The binder, an antibody Fv, covers a mostly helical surface of an HTH hxlR-type domain-containing protein from Bacteroidota, extending onto neighbouring loops and strands.

Target sequence: MRHTYHDIECCAAKVALDQISGKWKPIIIFHLSAGPRRFSELWREIPRVSKKVMLEQLRQLEAATLVERTVHNGFPPEVTYHLSGKGQQLAPILQQLEQWALTHIEGVVQIS

Starting design: VH: QVQLQQPGTDLVKPGASVKLSCKASGYTFTIYYYHWVKQRPGQGLEWIGNIVTSSGVVNQNEKFKNKATLTVDKSSSTAYMHLSSLTSEDSAVYYCAITYWGIDYWGQGTTLTVSS VL: DIVMTQSQKFMSTSVGDRVSVTCKASQNVHSFLAWYQQKPGQSPKALIYSASSRHSGVPDRFTGSGSGTDFTLTISDVQSEDLTEYFCEQYGSPLNTFGGGTKLEIK

Predicted structure:
């Protein structure tokens, strides 16, 4: 996922969309845009996703450098997920995309 | 743009309870975070907590766990904060705010006066 | 709780000057730091999010910088309307907290 986009023959917008493709990645970004979460806290906010699927989506978002993990020293170690700096800058762009979809695509309903 | 409507003032007696409201309007939203913030006269801002409209999950400042209860009504796009056992320490402006994809929108605040 | 400290409660400045308001977090908040302006009798107005990103409509004379625990809001070419109060807020933990505020006053 961190491989270069310069080997594509398409626009940078496609590269960006590929990084957030999938059923759950925008929803995860939405919740993390409100601040850091432990896995259990994030999962509580997205009750329809399975633990396995959410962990896989988080790993892919980490690979895209949109999400980061912070390991807090201690026993047991505490891990939180949060948007990277570039992930935080992407969130307002996704707001605009969602508003466009709610306006122009028939039958779209915000469900989570 | 999201607009947040809060009643301007409320006057209540000590020992009573009050339910403050915050109605969101503008674009069609079904999921966002409502925050509540307290500001006493001449003092800074104090975060009370938030609630996400999708799941109803609440994150709350421990200081307010026995004072404030946060709820949402999705059908009316309205958030509520119930304040119990009111004292003069509860006299303040209470702001609601929404976080929507990392962007914050603030209401005008409700001035609550607790007086005999 | 993460304590946010704005060490100067009041700062004197003049129109046209450059002034820097500081904010220190008791723990690492990464870049989850916002700056607000509040005029008397008004709700807070968001200026900066993500430590350095300017909100839409905010003049470019407002610049946020820093990460981790030390943050600065810099106002270049101070205008008379900027002589009011500024708060930092961290949202790098589940419990958000605000700084105590810094009032800018005419020198």
């Amino acid at each position: 996922m961190r491989h270069t986009y310069h080997d594509i023959e398409c626009c940078a917008a496609k590269v960006a969309l590929d990084q957030i493709s999938g059923k759950w990645k925008p929803i995860i970004i939405f919740h993390l845009s409100a601040g850091p979460r432990r896995f259990s806290e994030l999962w509580r906010e997205i009750p329809r996703v399975s633990k396995k699927v959410m962990l896989e989506q988080l790993r892919q978002l980490e690979a895209a450098t949109l999400v980061e993990r912070t390991v807090h020293n201690g026993f047991p170690p505490e891990v939180t997920y949060h948007l990277s700096g570039k992930g935080q800058q992407l969130a307002p762009i996704l707001q605009q995309l969602e508003q466009w979809a709610l306006t122009h695509i028939e039958g779209v309903v915000q469900i989570s | 743009q999201v607009q947040l409507q809060q009643p301007g003032t409320d006057l209540v007696k000590p020992g009573a309870s009050v339910k403050l409201s915050c109605k969101a309007s503008g674009y069609t939203f079904t999921i966002y975070y409502y925050h509540w913030v307290k500001q006493r006269p001449g003092q800074g801002l104090e975060w009370i907590g938030n609630i996400v409209t999708s799941s109803g999950v609440v994150n709350q400042n421990e200081k307010f766990k026995n004072k404030a209860t946060l709820t949402v009504d999705k059908s009316s796009s309205t958030a509520y904060m119930h304040l119990s056992s009111l004292t003069s320490e509860d006299s303040a402006v209470y702001y609601c705010a929404i976080t929507y994809w990392g962007i914050d929108y603030w209401g005008q605040g409700t001035t609550l006066t607790v007086s005999s | 709780d993460i304590v946010m400290t704005q060490s100067q409660k009041f700062m004197s400045t003049s129109v046209g000057d450059r002034v820097s308001v500081t904010c220190k977090a008791s723990q690492n908040v990464h870049s989850f730091l916002a700056w607000y302006q509040q005029k008397p009798g008004q709700s807070p107005k968001a200026l900066i999010y993500s430590a350095s990103s300017r909100h839409s409509g905010v003049p470019d004379r407002f610049t946020g910088s820093g990460s981790g625990t030390d943050f600065t809001l810099t106002i270049s070419d101070v205008q008379s309307e900027d002589l009011t109060e500024y708060f930092c807020e961290q949202y790098g933990s589940p419990l958000n907290t605000f700084g105590g505020g810094t009032k800018l006053e005419i020198k």

Residues marked HC (heavy chain) or LC (light chain) are the binder's, and all others are the target's. Numbering runs sequentially along each chain, without an antibody scheme. All structures and changes in binding here are computed, not measured. Each round modifies the incumbent, the best design so far.

Round 1. If HC p.Tyr27Lys, p.Ser54Val and p.Asn59Arg are made with LC p.Tyr91Ser, the binder is predicted to bind worse. HC Lys27 leaves Gln99 for Ile111 and Ser112, and HC Val54 shifts from Ser112 to Pro47. HC Arg59 forms a salt bridge with Glu45 but lies against the like-charged Arg37, which may cancel the benefit. LC position 91 stays peripheral. No single substitution can be blamed, and the starting design remains.

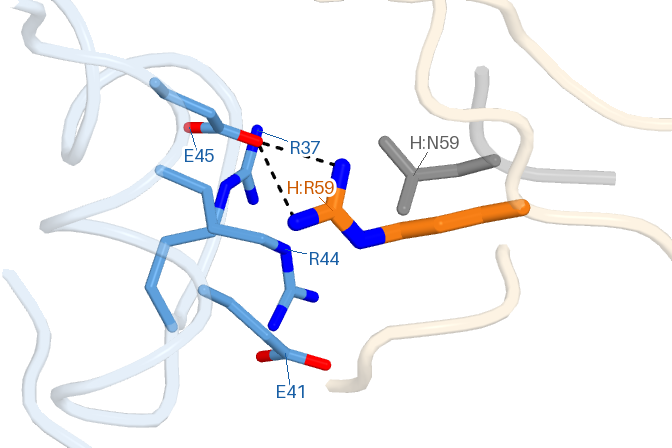
HC p.Asn59Arg near Arg37, Glu41, Arg44 and Glu45, with the old side chain gray, the new one orange and target residues blue. These views use one predicted model apiece and draw its polar contacts as dashes; the text counts only contacts that most of the models share.

Round 2. In predicted binding, the HC p.Tyr33Ser variant is essentially unchanged. The tyrosine, in CDR-H1, rests on Phe30 and Ala34 and hydrogen-bonds to His31, Arg37 and Glu45, whereas serine keeps no lasting contact. Neighbouring HC Tyr32 moves onto Phe30, His31 and Ala34, perhaps compensating. The substitution is not kept.

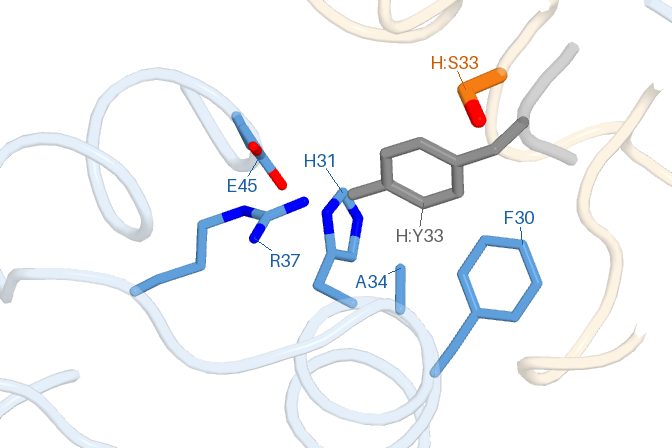
HC p.Tyr33Ser with Phe30, His31, Ala34, Arg37 and Glu45.

Round 3. Following LC p.His30Tyr, the binder is expected to bind more tightly. This CDR-L1 histidine hydrogen-bonds to Thr70 and lies against Thr70 and His82 on the target's strands. Tyrosine touches both and also reaches Pro36. Aromatic rings pack well against proline, which plausibly explains the gain. This becomes the incumbent.

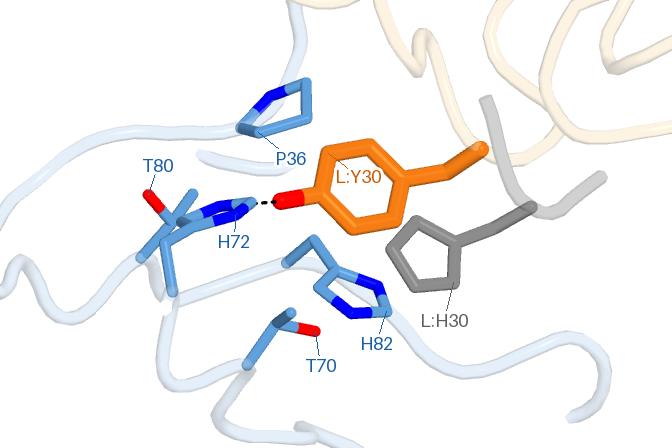
LC p.His30Tyr with Pro36, Thr70, His72 and His82.

Round 4. In silico, affinity with HC p.Tyr27Thr and p.Gly102Asn plus LC p.Tyr91Phe and p.Ser93Ile falls far below the incumbent's. HC Thr27 loses the tyrosine's contact with Gln99. In CDR-H3, HC Asn102 meets Pro92 but gives up glycine's backbone hydrogen bond to Ser33, possibly because a side chain displaces the loop. Both LC positions make little or no contact. The set is dropped.

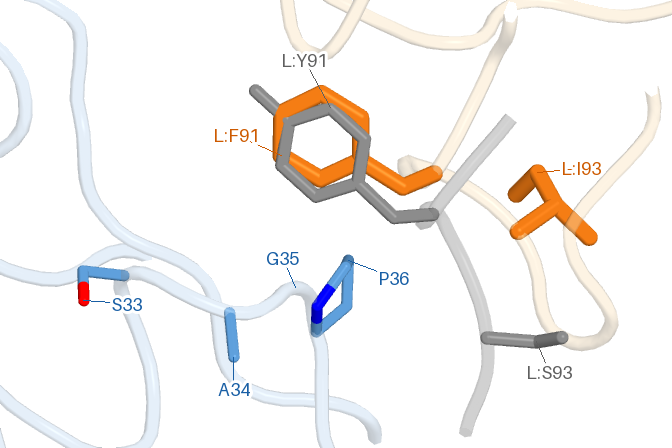
LC p.Tyr91Phe and p.Ser93Ile beside Ser33, Ala34, Gly35 and Pro36.

Round 5. LC p.Phe32Tyr is evaluated, and predicted binding is about as strong as the incumbent's. The CDR-L1 phenylalanine sits against Gly35, Pro36, His82, Leu83 and Gln88. Tyrosine keeps the first three and hydrogen-bonds to the backbone of Leu32 and Leu83. Both it and LC Ser50 lose their contact with Gln88, so gains and losses may balance. Phenylalanine stays.

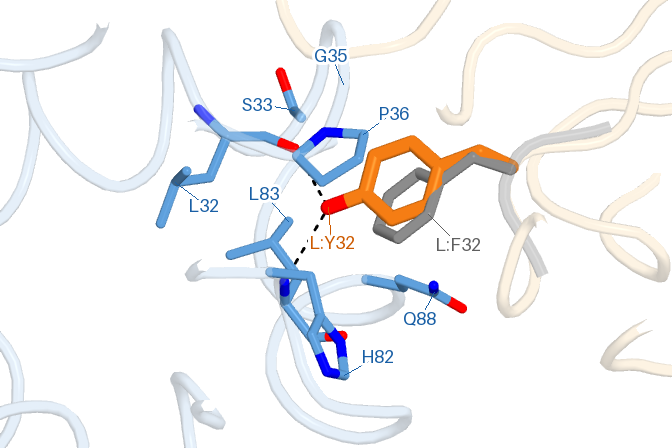
LC p.Phe32Tyr among Leu32, Gly35, Pro36, His82, Leu83 and Gln88.

Round 6. The model suggests that HC p.Asp104Gln leaves affinity higher than before. Neither residue at this CDR-H3 position holds a contact with the target, and some packing on Gln99 and Leu102 is lost elsewhere, so the contacts do not explain the gain. Removing the negative charge could alter the loop's shape or electrostatics. The substitution is carried forward.

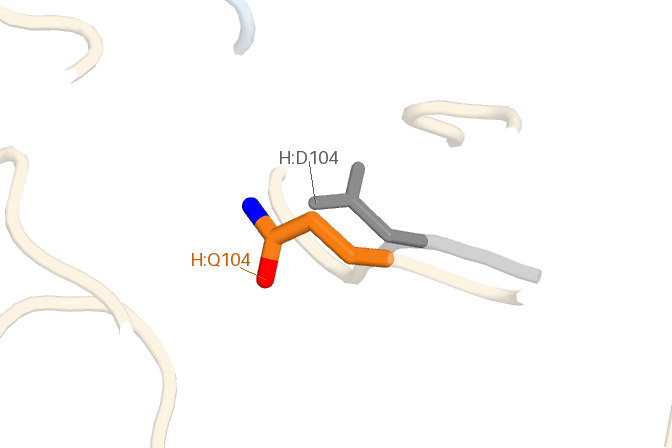
HC p.Asp104Gln, with no target residue near enough to draw.

Round 7. If HC p.Thr30Gln, p.Tyr33Ser and p.Ser54Gln are combined with LC p.Phe32Val, the binder is predicted to bind far worse. The complex cannot be modelled reliably, so the new contacts are unknown. HC Thr30 and HC Ser54 were marginal, but the other two substitutions each remove a well-packed ring. HC p.Tyr33Ser alone was tolerated earlier, which casts suspicion on LC Val32 or the combination. The incumbent stands.

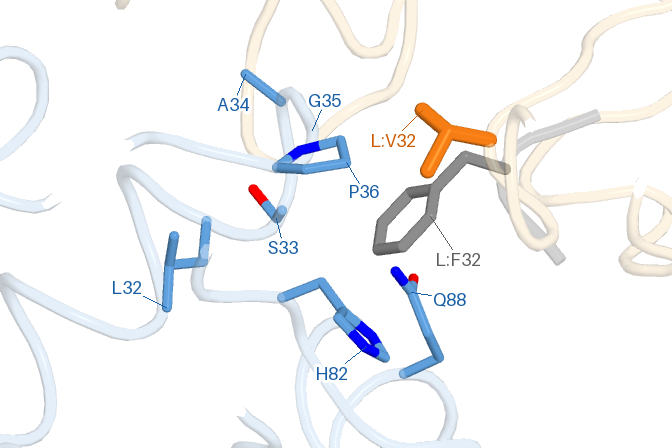
LC p.Phe32Val with Gly35, Pro36, His82 and Gln88.

Round 8. Binding-wise, the variant with HC p.Ser55Asp and p.Trp101Asn plus LC p.Ser31Tyr and p.Gly92Val is predicted to be severely impaired. Again, no trustworthy pose emerges. In the incumbent, HC Trp101 of CDR-H3 lies against Ile29, Phe30, Ala91, Leu94 and Gln95 and hydrogen-bonds to Glu98. A small, polar asparagine is unlikely to fill that largely hydrophobic site. HC Asp55 could also repel Glu45, which the serine touched, while both LC positions were peripheral. None is kept.

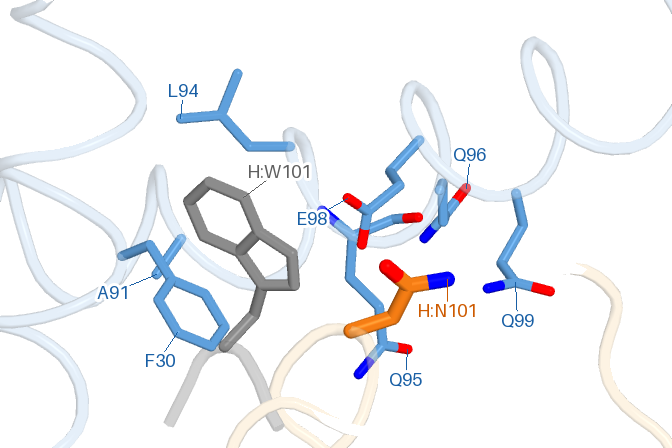
HC p.Trp101Asn, overlaid on the earlier design's pose, with Phe30, Ala91, Leu94, Gln95 and Glu98.

Round 9. Following HC p.Ser55His, p.Val57Leu, p.Thr99Pro and p.Trp101Tyr, the binder is expected to bind much less tightly. HC His55 and HC Leu57 add contacts around Arg44 and Glu45, but HC Pro99 loses threonine's contact with Ala34. HC Tyr101 sits by Ser33, Ala91 and Pro92 and hydrogen-bonds to Gln95, abandoning Ile29, Phe30, Leu94 and Glu98. The smaller ring, a loop reshaped by proline, or both may be responsible. The set is discarded.

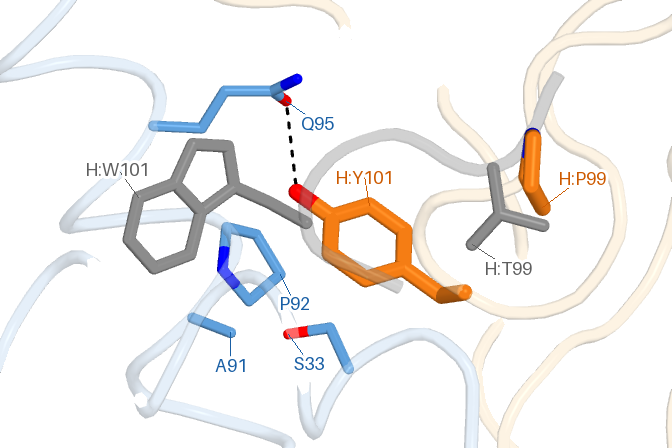
HC p.Trp101Tyr and p.Thr99Pro with Ser33, Ala91, Pro92 and Gln95, the old binder overlaid on the new pose.

Round 10. In silico, LC p.Phe32Tyr, now alongside HC Gln104, has affinity on par with the incumbent's. The hydroxyl again finds the backbone of Leu32 and Leu83, and the ring also touches Ser33. Hydrogen bonds from LC Tyr30 to Thr70 and from LC Ser50 to Gln88 disappear, suggesting another even trade. It is not adopted.

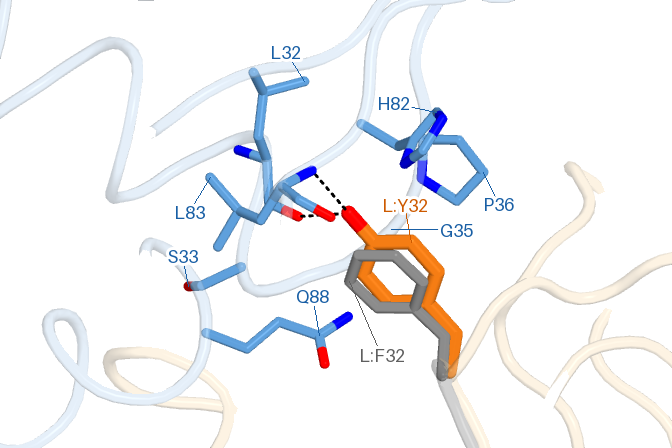
LC p.Phe32Tyr with Leu32, Ser33, Pro36, His82, Leu83 and Gln88.

Round 11. HC p.Tyr33Glu is evaluated, and predicted binding is far weaker than the incumbent's. A lone salt bridge with Arg37 replaces the tyrosine's packing and three hydrogen bonds. Since serine was tolerated here, albeit in the starting design, losing the ring is probably not the whole cause. A carboxylate may be costly to bury near Phe30 and the acidic Glu45. Tyrosine stays.

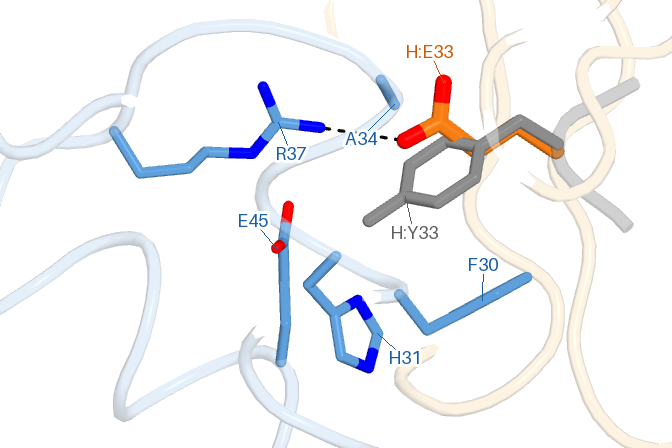
HC p.Tyr33Glu with Phe30, His31, Ala34, Arg37 and Glu45.

Round 12. The model suggests that LC p.Gly92Asn leaves affinity lower than before. Both residues at this CDR-L3 position only graze Pro36, so local contacts offer no explanation. Farther away, HC Tyr100 loses its packing on Phe30 and its backbone hydrogen bond to Gln95, hinting that a side chain here shifts the whole fit. Glycine is retained.

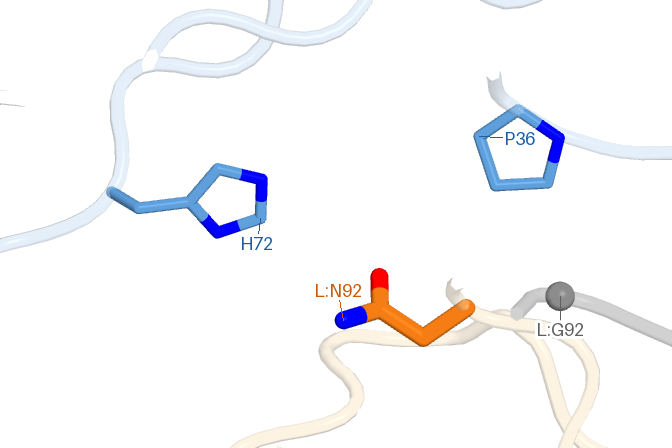
LC p.Gly92Asn near Pro36 and His72.

Round 13. If HC p.Phe29Arg, p.Val57Ile and p.Tyr105Arg are made with LC p.Gly92Val, the binder is predicted to bind much worse. HC Arg29 gains Leu102 and a hydrogen bond to the Val108 backbone, and HC Ile57 adds Glu45. HC Arg105 and LC Val92 lose what faint contact their predecessors had. The phenylalanine at HC 29 usually supports CDR-H1 from within, so the cost may be structural, though nothing isolates it. The incumbent is unchanged.

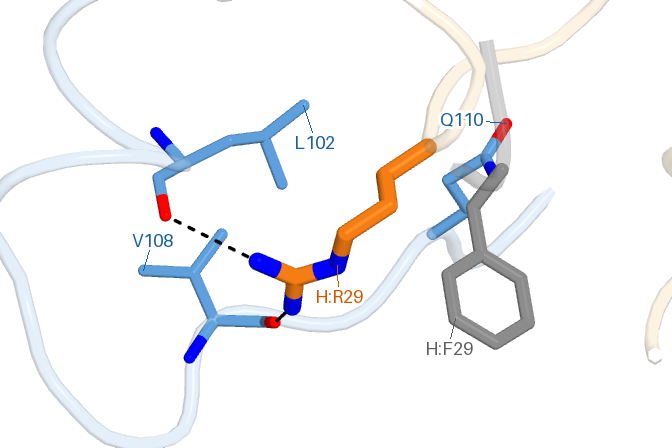
HC p.Phe29Arg with Leu102, Val108 and Gln110, the old binder overlaid on the new pose.

Round 14. In predicted binding, the LC p.Phe32Leu variant is greatly impaired. Leucine retains only Gln88, losing Gly35, Pro36, His82 and Leu83, and LC Tyr30 also comes off Pro36. With tyrosine tolerated and leucine not, this site appears to need a flat aromatic ring more than hydrophobicity alone. The substitution is rejected.

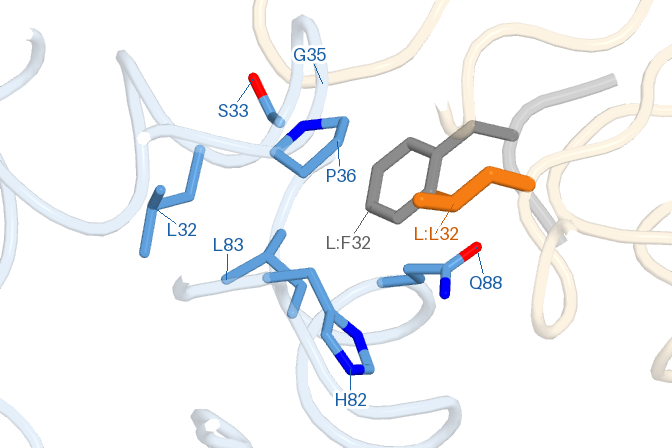
LC p.Phe32Leu with Gly35, Pro36, His82, Leu83 and Gln88.

Round 15. Following HC p.Ser54Asp and p.Tyr100His plus LC p.Tyr30Gly and p.Leu95Pro, the binder is expected to bind far less tightly. HC His100 preserves much of the tyrosine's contact with Phe30, Gln95 and Glu98 but loses the hydrogen bond to Gln99. LC Gly30 gives up Pro36, Thr70 and His82 altogether, a likely contributor given round 3. HC Asp54 is marginal, and LC Pro95 makes no stable contact. None is retained.

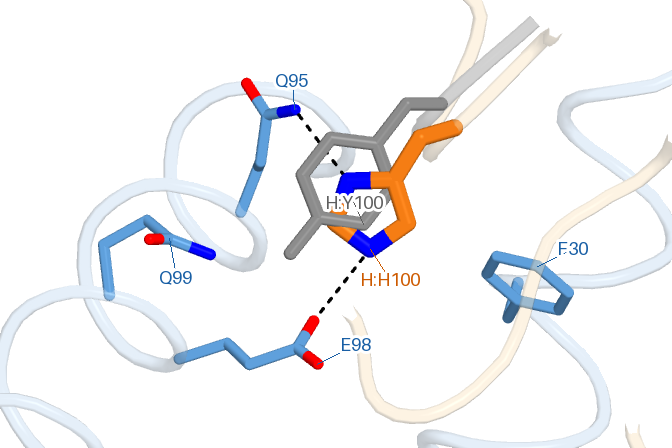
HC p.Tyr100His with Phe30, Gln95, Glu98 and Gln99.

Round 16. In silico, affinity with HC p.Tyr32Leu and p.Val57Asn plus LC p.Phe32Tyr and p.Tyr91Phe improves over the incumbent's. In CDR-H2, HC Asn57 keeps valine's contact with Arg44 and adds packing and a hydrogen bond to Glu45. A neutral amide may suit this patch of mixed charge. LC Tyr32 makes its two backbone hydrogen bonds, while HC Leu32 and LC Phe91 remain peripheral. Elsewhere, HC Tyr27 gains Gln95, Gln96 and Gln99, and HC Tyr33 loses Glu45. LC p.Phe32Tyr alone was neutral, and the credit cannot be assigned. All four enter the incumbent.

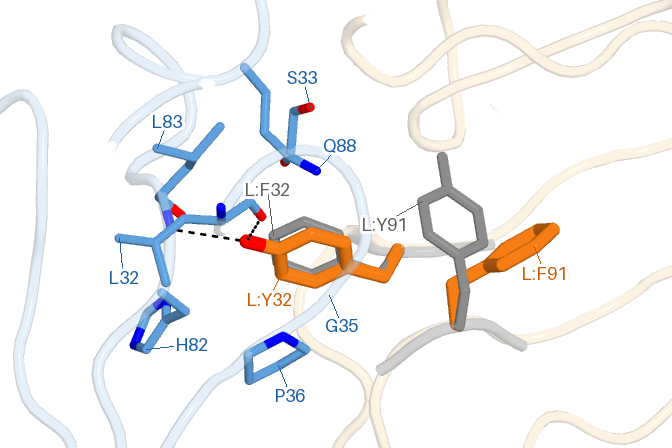
LC p.Phe32Tyr and p.Tyr91Phe with Leu32, Ser33, Gly35, Pro36, His82 and Leu83.

Round 17. HC p.Asn57Val and p.Val58Thr are evaluated with LC p.Tyr30His and p.Phe91Tyr, and predicted binding is much weaker than the incumbent's. HC Val57 loses Glu45, and LC His30 holds only His82, without Pro36 or Thr70. LC Tyr91 gains Ala34 and HC Thr58 brushes Arg44, apparently too little to compensate. Three of these are reversions, and the result fits rounds 3 and 16 without separating their effects. The set is dropped.

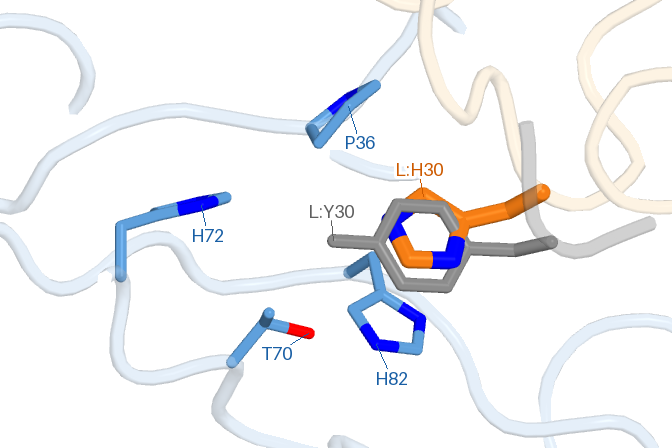
LC p.Tyr30His with Pro36, Thr70, His72 and His82.

Round 18. The model suggests that HC p.Tyr27Ile and p.Thr99Ser with LC p.Tyr30Thr and p.Gly92Val leave affinity lower than before. HC Ile27 keeps Gln99 but loses Gln95 and the hydrogen bond to Gln96, and HC Ser99 loosens from Ala34. LC Thr30 reaches only His82, although LC Val92 now rests on Pro36. Shorter side chains probably surrender more than the valine recovers. The incumbent stays.

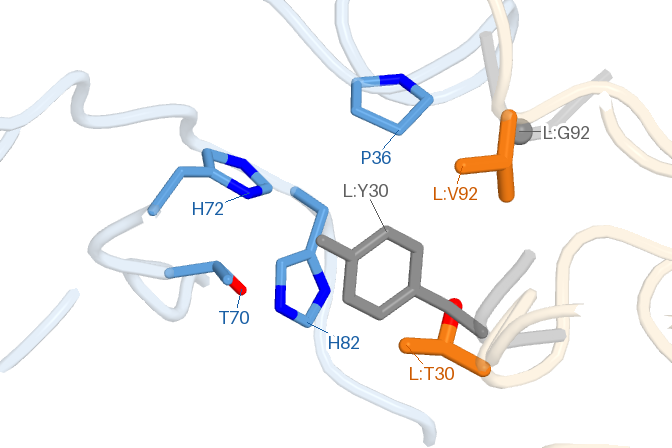
LC p.Tyr30Thr and p.Gly92Val with Pro36, Thr70, His72 and His82.

The best design overall comes from round 16. It carries HC p.Tyr32Leu, p.Val57Asn and p.Asp104Gln with LC p.His30Tyr, p.Phe32Tyr and p.Tyr91Phe. It is predicted to bind far better than the starting design, with a confidently modelled interface.

Final design: VH: QVQLQQPGTDLVKPGASVKLSCKASGYTFTILYYHWVKQRPGQGLEWIGNIVTSSGNVNQNEKFKNKATLTVDKSSSTAYMHLSSLTSEDSAVYYCAITYWGIQYWGQGTTLTVSS VL: DIVMTQSQKFMSTSVGDRVSVTCKASQNVYSYLAWYQQKPGQSPKALIYSASSRHSGVPDRFTGSGSGTDFTLTISDVQSEDLTEYFCEQFGSPLNTFGGGTKLEIK

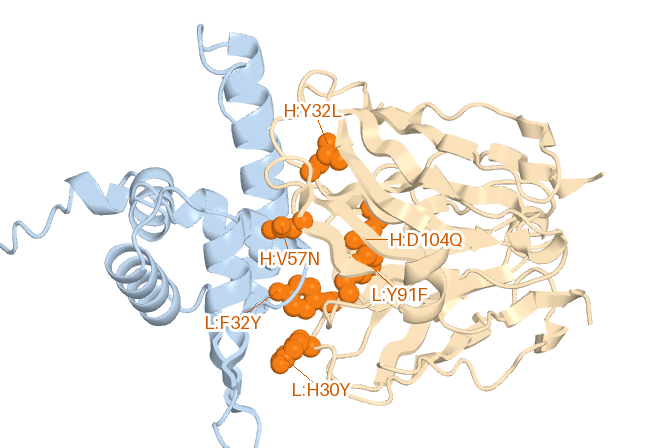
The whole final complex, with the target pale blue, the binder pale orange and side chains that differ from the start as orange spheres.

Against this target, the predictions favor aromatic rings on two patches. Around Pro36, Thr70 and His82, they favor tyrosine at LC 30 and phenylalanine or tyrosine at LC 32. On the helices bearing Phe30, Leu94, Gln95 and Glu98, they favor keeping HC Tyr100 and HC Trp101, which combine packing with hydrogen bonds, although both were replaced only in combinations. The same caveat applies to HC Tyr27 beside the glutamines and HC Gly102 at Ser33.

Near Arg37, Arg44 and Glu45, the predictions lean toward neutral hydrogen-bonding residues such as HC Tyr33 and HC Asn57. They also prefer glutamine to aspartate at HC 104, for reasons the contacts do not reveal. They disfavor shrinking the rings at LC 30 and LC 32, adding a side chain at LC Gly92, and placing a charge near Arg37 and Glu45, where both variants that gained a salt bridge lost predicted affinity.